# Reading a nanobody interface on ribosomal protein bS16

The target is bS16, a protein of the small ribosomal subunit of *Clostridioides difficile*. Its binding site is largely helical, with a small hydrophobic patch among lysines and glutamates.

Target sequence: MAVKIRLKRMGANKKPFYRIVVADSRAPRDGKFIEEIGYYNPISEPKQVRINDEKAIKWLATGAQPTEVVKKLLVKNGVIEKFEASKQAK

Starting nanobody (VHH) sequence: DVQLQASGGGSVQAGGSLRLSCVASQNILSLYGMGWYRQVPGSQRERVALIADDSITYAGSVEGRFTISRDNAKNSIYLQMNNLKPEDSAVYYCRAYGRGYYWGQGTQVTVSS

Predicted starting complex, target first:
Amino acid sequence: MAVKIRLKRMGANKKPFYRIVVADSRAPRDGKFIEEIGYYNPISEPKQVRINDEKAIKWLATGAQPTEVVKKLLVKNGVIEKFEASKQAK
Amino acid sequence: DVQLQASGGGSVQAGGSLRLSCVASQNILSLYGMGWYRQVPGSQRERVALIADDSITYAGSVEGRFTISRDNAKNSIYLQMNNLKPEDSAVYYCRAYGRGYYWGQGTQVTVSS
């Protein structure tokens, strides 16, 4: 029962756009997922990232494993600090 | 396991400058992010500045006054703090992001009126 937080591709070949999704690790990258927690537009200027902090923290607390790319996004957008603070508050 | 040694704190009058240093125990090129955080008693640590991959970000309250930099040869990051204000008084911590997440020991910065 491995759950990952990863990017799901949505855009065209020259205009990539990603959903940030929670999925079973055995599911295809661009297939079914359990829940969407945000999006990532790598070609916008400035690059756009939207993360629902509450959903991200919920899944991190259950042990969901972000991929390397998602982990970097979580760090850059301050989600890791919020997750750590939520553990101390409870 | 990454060890971080922060230094450079001290007391200064408002308008003054300080430079914080943080030395990492391993090659910082293996880390995808390093940054500075600060904490006043009774509050959570807040991000002040972050170098991650090719980007640098600052808290709005310090933008234009603080500059984060990296010296790969010395495995170090720095925080140049100019035009310091009393509200900048806090314990400052450096942090590294890599295979794990690591904190340095804090260094006190005190800015008096």

Numbering is sequential along each chain and follows no antibody scheme. Every structure and binding verdict here comes from computation, not measurement.

At the start, binder Tyr32, Tyr97 and Tyr101 gather around target Val75, while binder Ala52 and Asp53 meet target Lys76. Binder Arg95 pairs with target Glu84. In the framework, Tyr37 and Arg47 engage target Glu81, and Gln44 touches target Ala85. Each variant is compared with the baseline, the best design so far.

## Y97M/Y101F

Q: Should Y97M/Y101F be avoided?

A: In this background, yes: predicted binding drops sharply. In the baseline, both CDR3 tyrosines touch target Val75, and Tyr101 also reaches target Ile80. The replacements remain hydrophobic, yet the variant has no reliable pose, so the contacts do not explain the loss. The starting design stays.

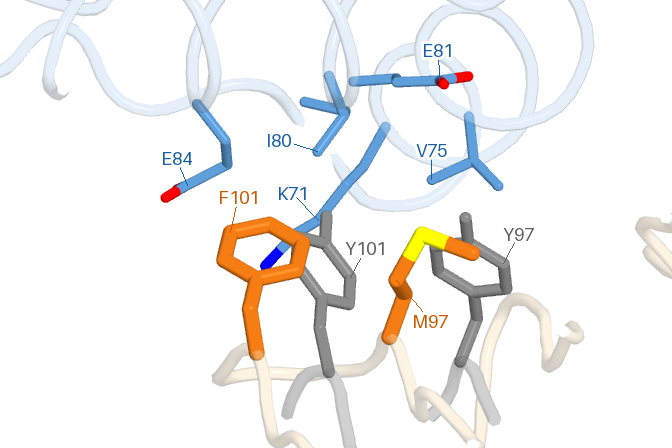
Y97M/Y101F near target Val75 and Ile80, with old side chains gray, new ones orange and target residues blue. Dashes in these pictures mark polar contacts in a single prediction; the discussion ignores those that don't recur across predictions.

## Y32F/Y97F/Y101H

Q: Does Y32F/Y97F/Y101H reduce predicted affinity?

A: Yes, greatly. Tyr32 in CDR1 lies against target Lys71, Lys72 and Val75. The variant removes two hydroxyls and gives binder position 101 a smaller, more polar ring. Histidine may suit the hydrophobic patch poorly, but no dependable pose emerges and its effect is not isolated. The baseline stands.

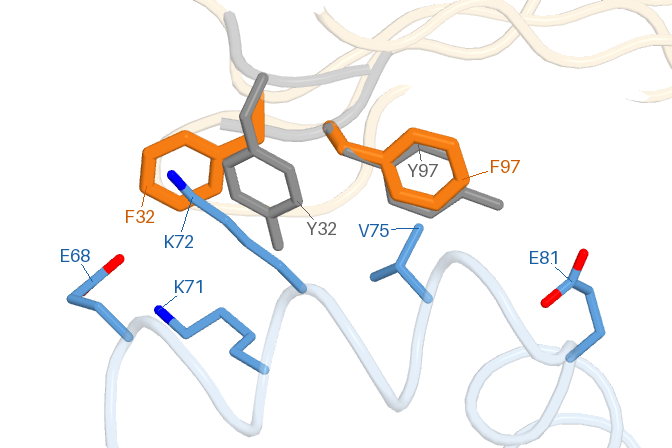
Y32F and Y97F overlaid on the earlier pose, near target Lys71, Lys72 and Val75.

## Y97K/Y101H

Q: In which direction is Y97K/Y101H predicted to shift affinity?

A: Steeply downward. Two CDR3 rings covering the target's Val75 and Ile80 patch become a charged chain and a polar ring. Burying these would plausibly cost favorable contacts with water, although the variant cannot be placed with confidence. Neither mutation is kept.

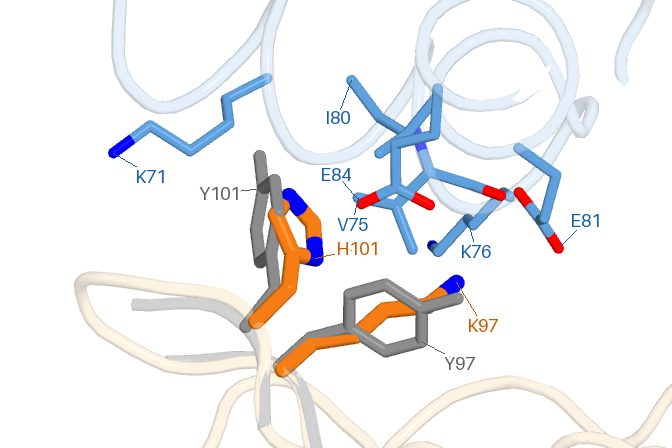
Y97K/Y101H overlaid on the earlier pose, near target Val75 and Ile80.

## Y32F/Y101F

Q: Tighter or looser predicted binding after Y32F/Y101F?

A: Tighter. Binder Phe32 keeps the contacts with target Lys71, Lys72 and Val75. Binder Phe101 retains target Val75 and Ile80 and adds Lys71, which also gains a backbone hydrogen bond involving binder Arg99.

Phenylalanine is tyrosine without the hydroxyl, and it may fit better against valine and the hydrocarbon stems of the lysines. The mutations share the credit, and both enter the baseline.

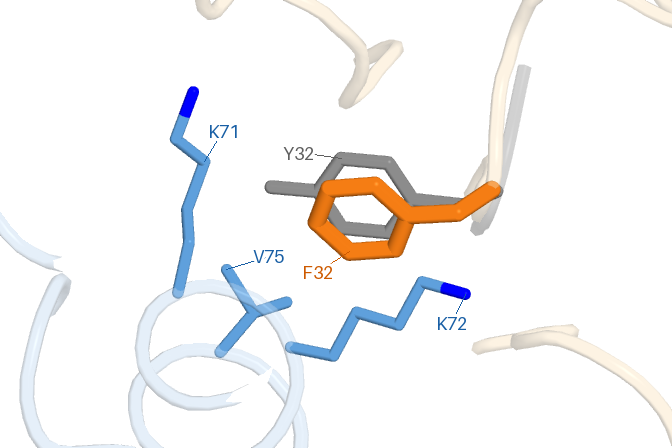
Y32F beside target Lys71, Lys72 and Val75.

## L50P/S55K/R95K

Q: In your view, is L50P/S55K/R95K likely to make the binder stick better?

A: No, predicted binding is much worse. In CDR2, Leu50 grazes target Val75 and Lys76, and Ser55 has no steady partner. CDR3's Arg95 forms a salt bridge with target Glu84. Proline could distort the backbone, and lysine may not reproduce arginine's reach, but there is no trustworthy pose to check. The baseline is unchanged.

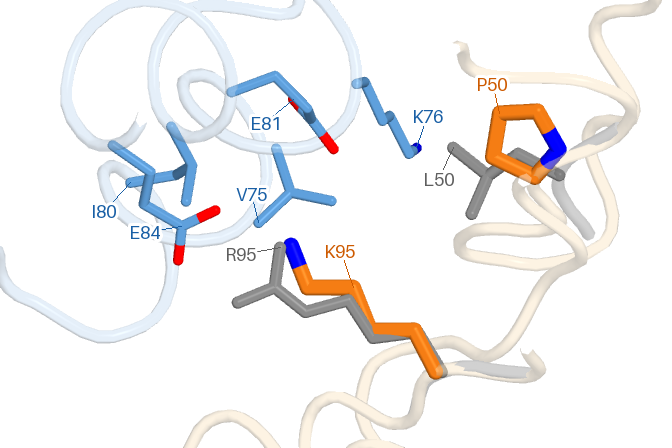
L50P and R95K overlaid on the earlier pose, near target Val75, Lys76 and Glu84.

## L29S/L50F/G98S

Q: Should L29S/L50F/G98S be avoided?

A: No, it boosts predicted binding. Binder Phe50 rests against target Val75 and Lys76, which leucine only brushes. Position 29 in CDR1 still lacks a steady contact, and position 98 in CDR3 still just skims target Lys71.

Elsewhere, target Glu68 gains packing from binder Phe32 and Arg99, plus a salt bridge with the latter. Binder Tyr37 and Gln44 lose their contacts with target Glu81 and Ala85. Fuller packing by the new ring is a plausible cause of the gain, though it is not tested alone. All three mutations carry forward.

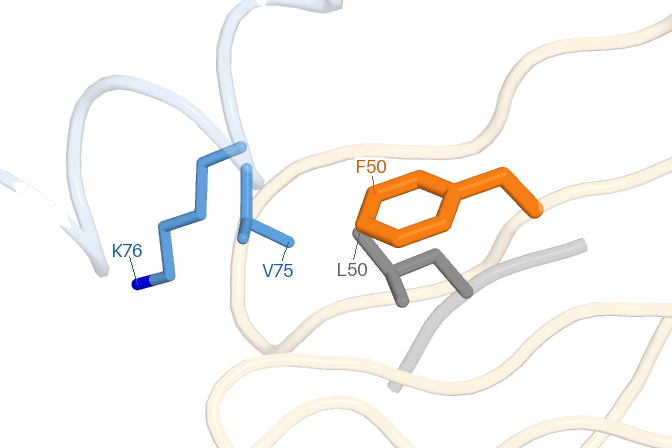
L50F beside target Val75 and Lys76.

## D54Q/S98D

Q: Does D54Q/S98D reduce the binder's computed affinity?

A: Yes, severely. Asp54 in CDR2 forms a salt bridge with target Lys76 in the baseline, which neutral glutamine cannot do. S98D adds a charge where the binder hardly meets target Lys71. Losing the bridge may matter, but the variant's placement is uncertain. The baseline stays.

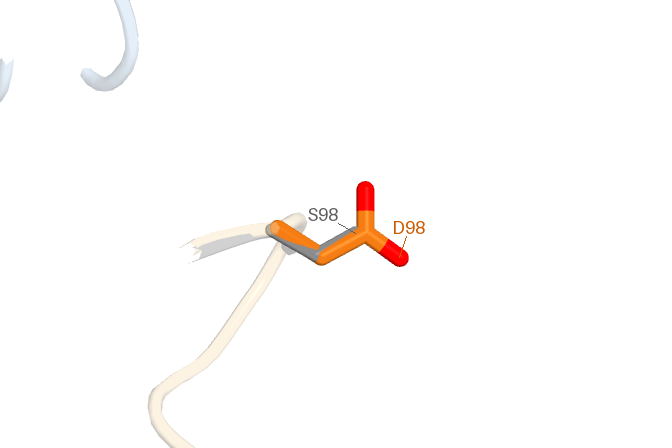
S98D overlaid on the earlier pose, with no target residue close enough to draw.

## F50V/D53Q

Q: Which way would you predict F50V/D53Q shifts affinity?

A: Downward; affinity likely drops a long way. Binder Phe50 covers target Val75 and Lys76, whereas binder Asp53 now makes only glancing contact with that lysine. Valine may be too short to replace the ring, and glutamine removes a negative charge near a positive one. No convincing pose results, and both mutations are dropped.

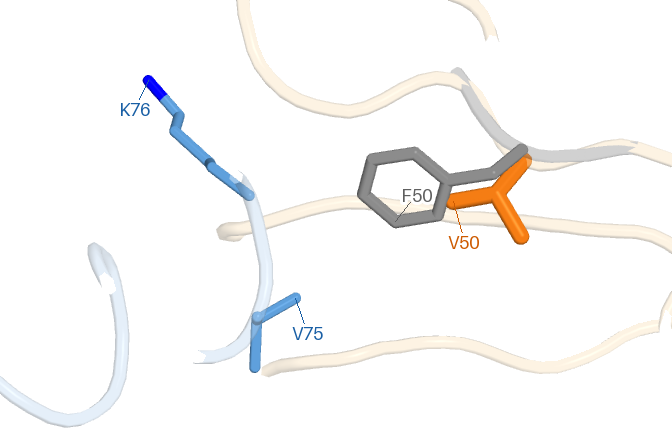
F50V overlaid on the earlier pose, near target Val75 and Lys76.

## Y97M/G100N

Q: Is binding modelled as tighter or looser after Y97M/G100N?

A: Tighter. Binder Met97 keeps tyrosine's contact with target Val75 and also reaches Ile80, perhaps because a flexible chain follows the patch better than a rigid ring. Binder position 100 has no steady contact before or after. Framework Tyr37 regains its hydrogen bond and packing with target Glu81, and Gln44 returns to target Ala85.

Both mutations join the baseline. It now includes Y97M/Y101F, the pair that fares badly in the starting design, so their effect appears to depend on the surrounding sequence.

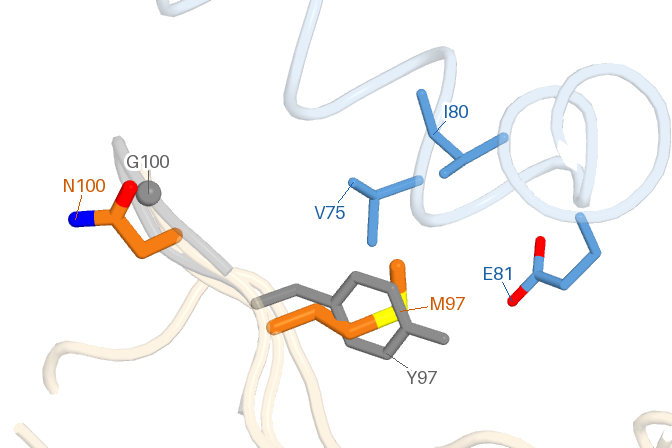
Y97M/G100N near target Val75, Ile80 and Glu81.

## A52V/T57N

Q: Would you expect A52V/T57N to help the binder stick?

A: No, predicted binding becomes far worse. In CDR2, Ala52 sits against target Lys76, while Thr57 has no lasting contact. Branched valine may crowd a space that suits a methyl group, although the pose is unreliable and T57N could contribute. The baseline holds.

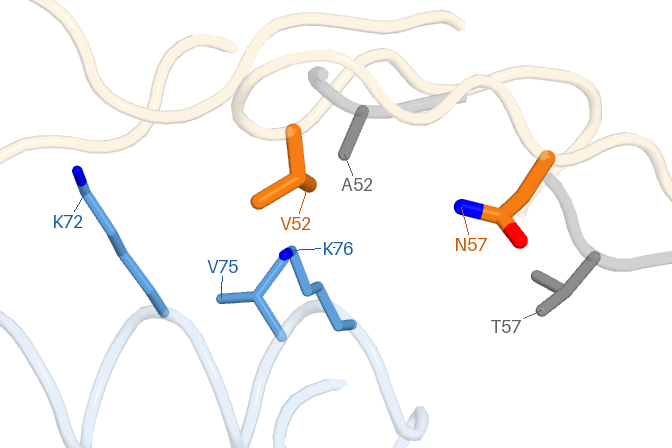
A52V/T57N near target Lys72, Val75 and Lys76.

## F32S/D54H/S55D

Q: Is F32S/D54H/S55D a combination to avoid?

A: Yes, computed binding falls sharply. Binder Phe32 spans target Glu68, Lys71, Lys72 and Val75, a surface serine is too small to cover. Binder Asp54 now bridges target Lys47 and Lys76. Moving that charge to position 55, which only grazes Lys76, may not replace those bridges. The variant finds no clear pose and is set aside.

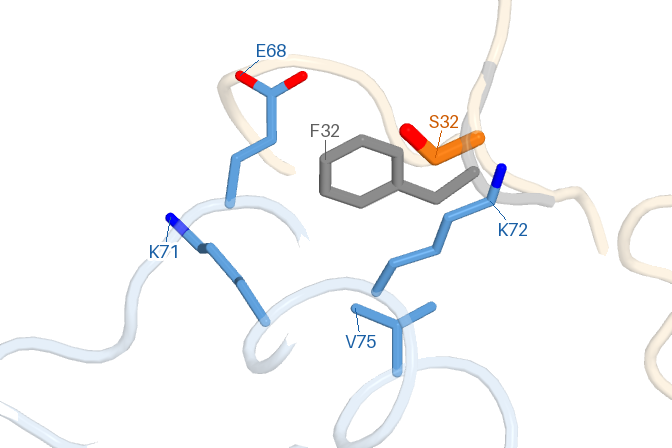
F32S overlaid on the earlier pose, near target Glu68, Lys71, Lys72 and Val75.

## F32Y/F50L/M97Y

Q: Does F32Y/F50L/M97Y lower expected affinity?

A: Yes, by a wide margin. These mutations restore the starting residues at binder positions that all touch target Val75, undoing part of each earlier gain. The result suggests that Phe32, Phe50 and Met97 fit better as a group, but it cannot rank them, and the new contacts are uncertain. The baseline keeps all three.

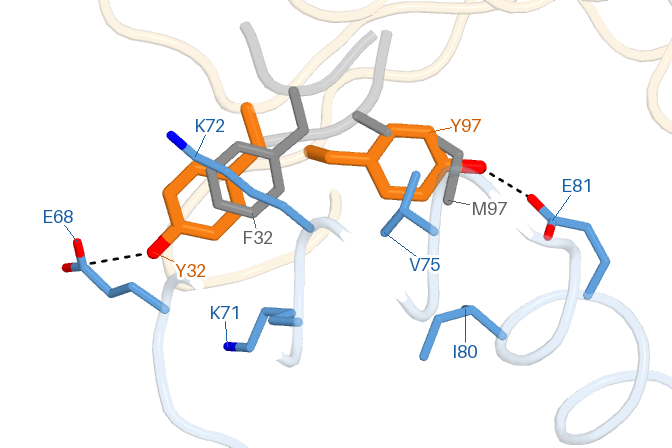
F32Y and M97Y near target Lys71, Lys72, Val75 and Ile80.

## A52P/S55G/F101V

Q: In which direction should A52P/S55G/F101V move predicted affinity?

A: Far downward. Valine probably cannot span target Lys71, Val75 and Ile80 as binder Phe101 does. Near target Lys76, proline restricts the CDR2 backbone while glycine loosens it, and either could reshape the loop. No secure pose distinguishes these possibilities. The baseline remains.

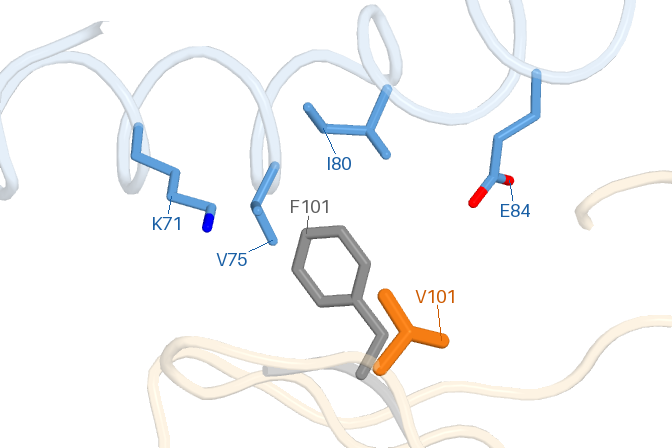
F101V overlaid on the earlier pose, near target Lys71, Val75 and Ile80.

## F32V/A52L/F101P

Q: Do you expect tighter or looser binding after F32V/A52L/F101P?

A: Much looser, by prediction. The binder loses two rings around target Val75 and gains bulk where Ala52 meets target Lys76. All the replacements are nonpolar, which suggests that shape matters as well as hydrophobicity. The variant lacks a credible pose and is not kept.

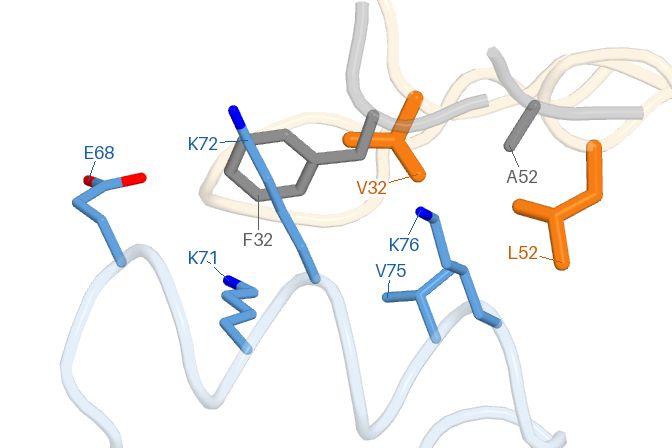
F32V and A52L near target Lys71, Lys72, Val75 and Lys76.

## A52G/F101L

Q: What is your view: is A52G/F101L likely to improve the binder's grip?

A: No, modelled binding is far weaker. Glycine removes the methyl group that touches target Lys76. Leucine offers a smaller, branched surface where a flat ring meets target Lys71, Val75 and Ile80. Either could thin the packing, though the new geometry is unresolved. The baseline stands.

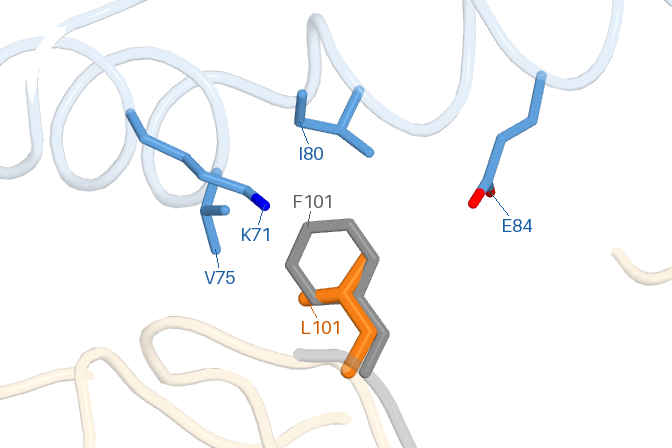
F101L near target Lys71, Val75 and Ile80.

## F50G/A52G

Q: Should a designer avoid F50G/A52G?

A: Yes, predicted binding drops steeply. CDR2 loses the side chains that lean on target Val75 and Lys76, and two glycines may also make it too flexible to hold its shape. No reliable complex emerges, and neither mutation carries forward.

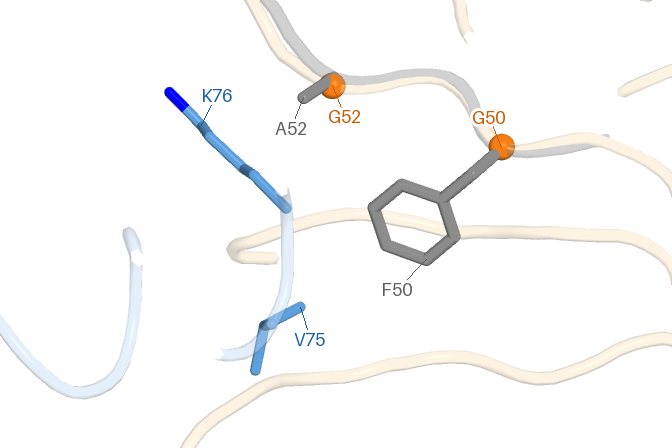
F50G/A52G overlaid on the earlier pose, near target Val75 and Lys76.

## F32K/T57V

Q: Does F32K/T57V reduce modelled affinity?

A: Yes, heavily. Lysine at binder position 32 might seem a partner for target Glu68, but the ring it replaces also touches target Lys71, Lys72 and Val75. Repulsion and lost packing are plausible, with no firm pose to confirm them. Binder Thr57 has no steady contact, though changing it could act indirectly. The baseline stays.

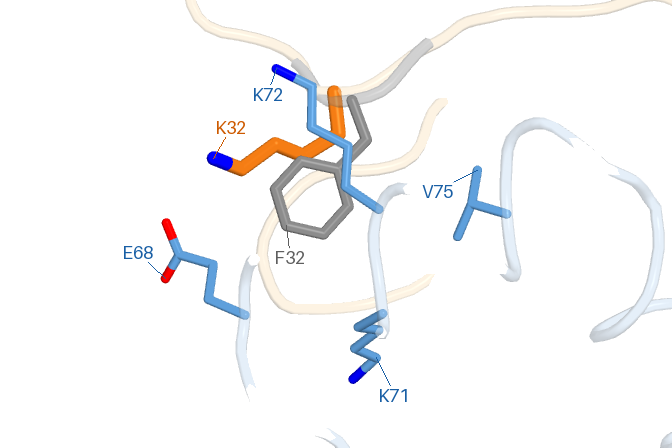
F32K overlaid on the earlier pose, near target Glu68, Lys71, Lys72 and Val75.

## F32R/F50N

Q: Which way is F32R/F50N predicted to shift affinity?

A: Sharply downward. Both binder phenylalanines contact target Val75. Arginine brings positive charge toward the target's lysines, and asparagine is short and polar, so both probably cover this surface poorly. The variant cannot be positioned reliably, and the baseline is retained.

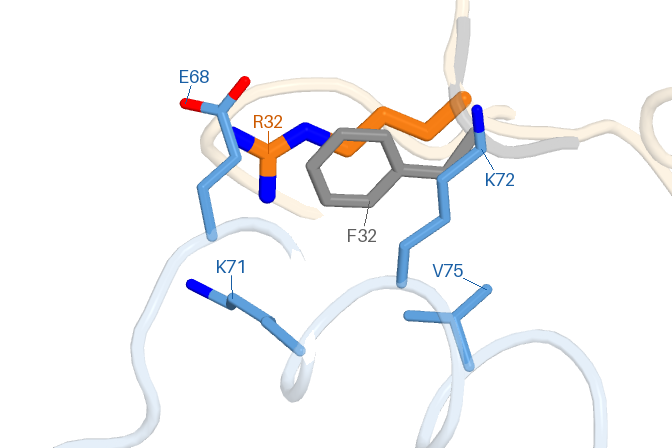
F32R overlaid on the earlier pose, near target Glu68, Lys71, Lys72 and Val75.

## What the predictions favor

The best design overall is L29S/Y32F/L50F/Y97M/G98S/G100N/Y101F. Its predicted binding is far better than the starting design's, and its interface is modelled with moderate confidence.

Final sequence: DVQLQASGGGSVQAGGSLRLSCVASQNISSLFGMGWYRQVPGSQRERVAFIADDSITYAGSVEGRFTISRDNAKNSIYLQMNNLKPEDSAVYYCRAMSRNFYWGQGTQVTVSS

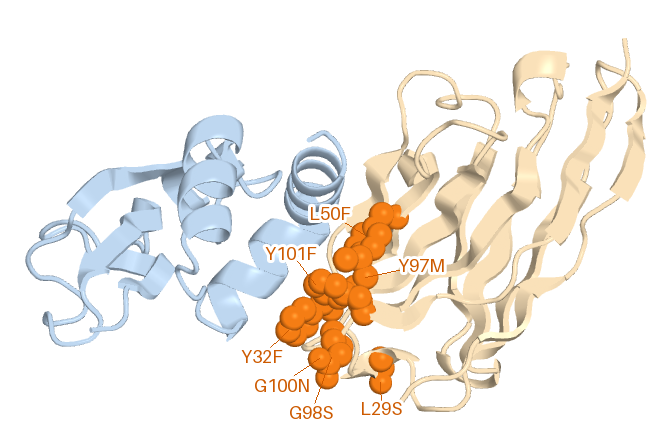
The whole final complex, with the target pale blue, the binder pale orange and side chains that differ from the start as orange spheres.

The predictions favor a hydrophobic cluster around target Val75: phenylalanines at binder positions 32, 50 and 101 and, in that setting, methionine at 97. Met97 and Phe101 also cover target Ile80. Beside target Lys76, they favor a small alanine at binder position 52.

Complementary charges surround this cluster. Binder Asp54 pairs with target Lys47 and Lys76, binder Arg95 with target Glu81 and Glu84, and binder Arg99 with target Glu68. The unmutated framework contributes too: Tyr37 and Arg47 engage target Glu81, Arg47 hydrogen-bonds to the target backbone at Val75 and Lys76, and Gln44 meets target Ala85 and Gln88.

Because every variant combines mutations, these preferences are inferences. The predictions argue against shrinking the three rings or making them polar or charged, replacing Ala52, putting proline or glycine at the CDR2 contacts, and disturbing the salt bridges. They favor a binder that covers Val75 and Ile80 closely with nonpolar side chains and meets the charges around them with opposite ones.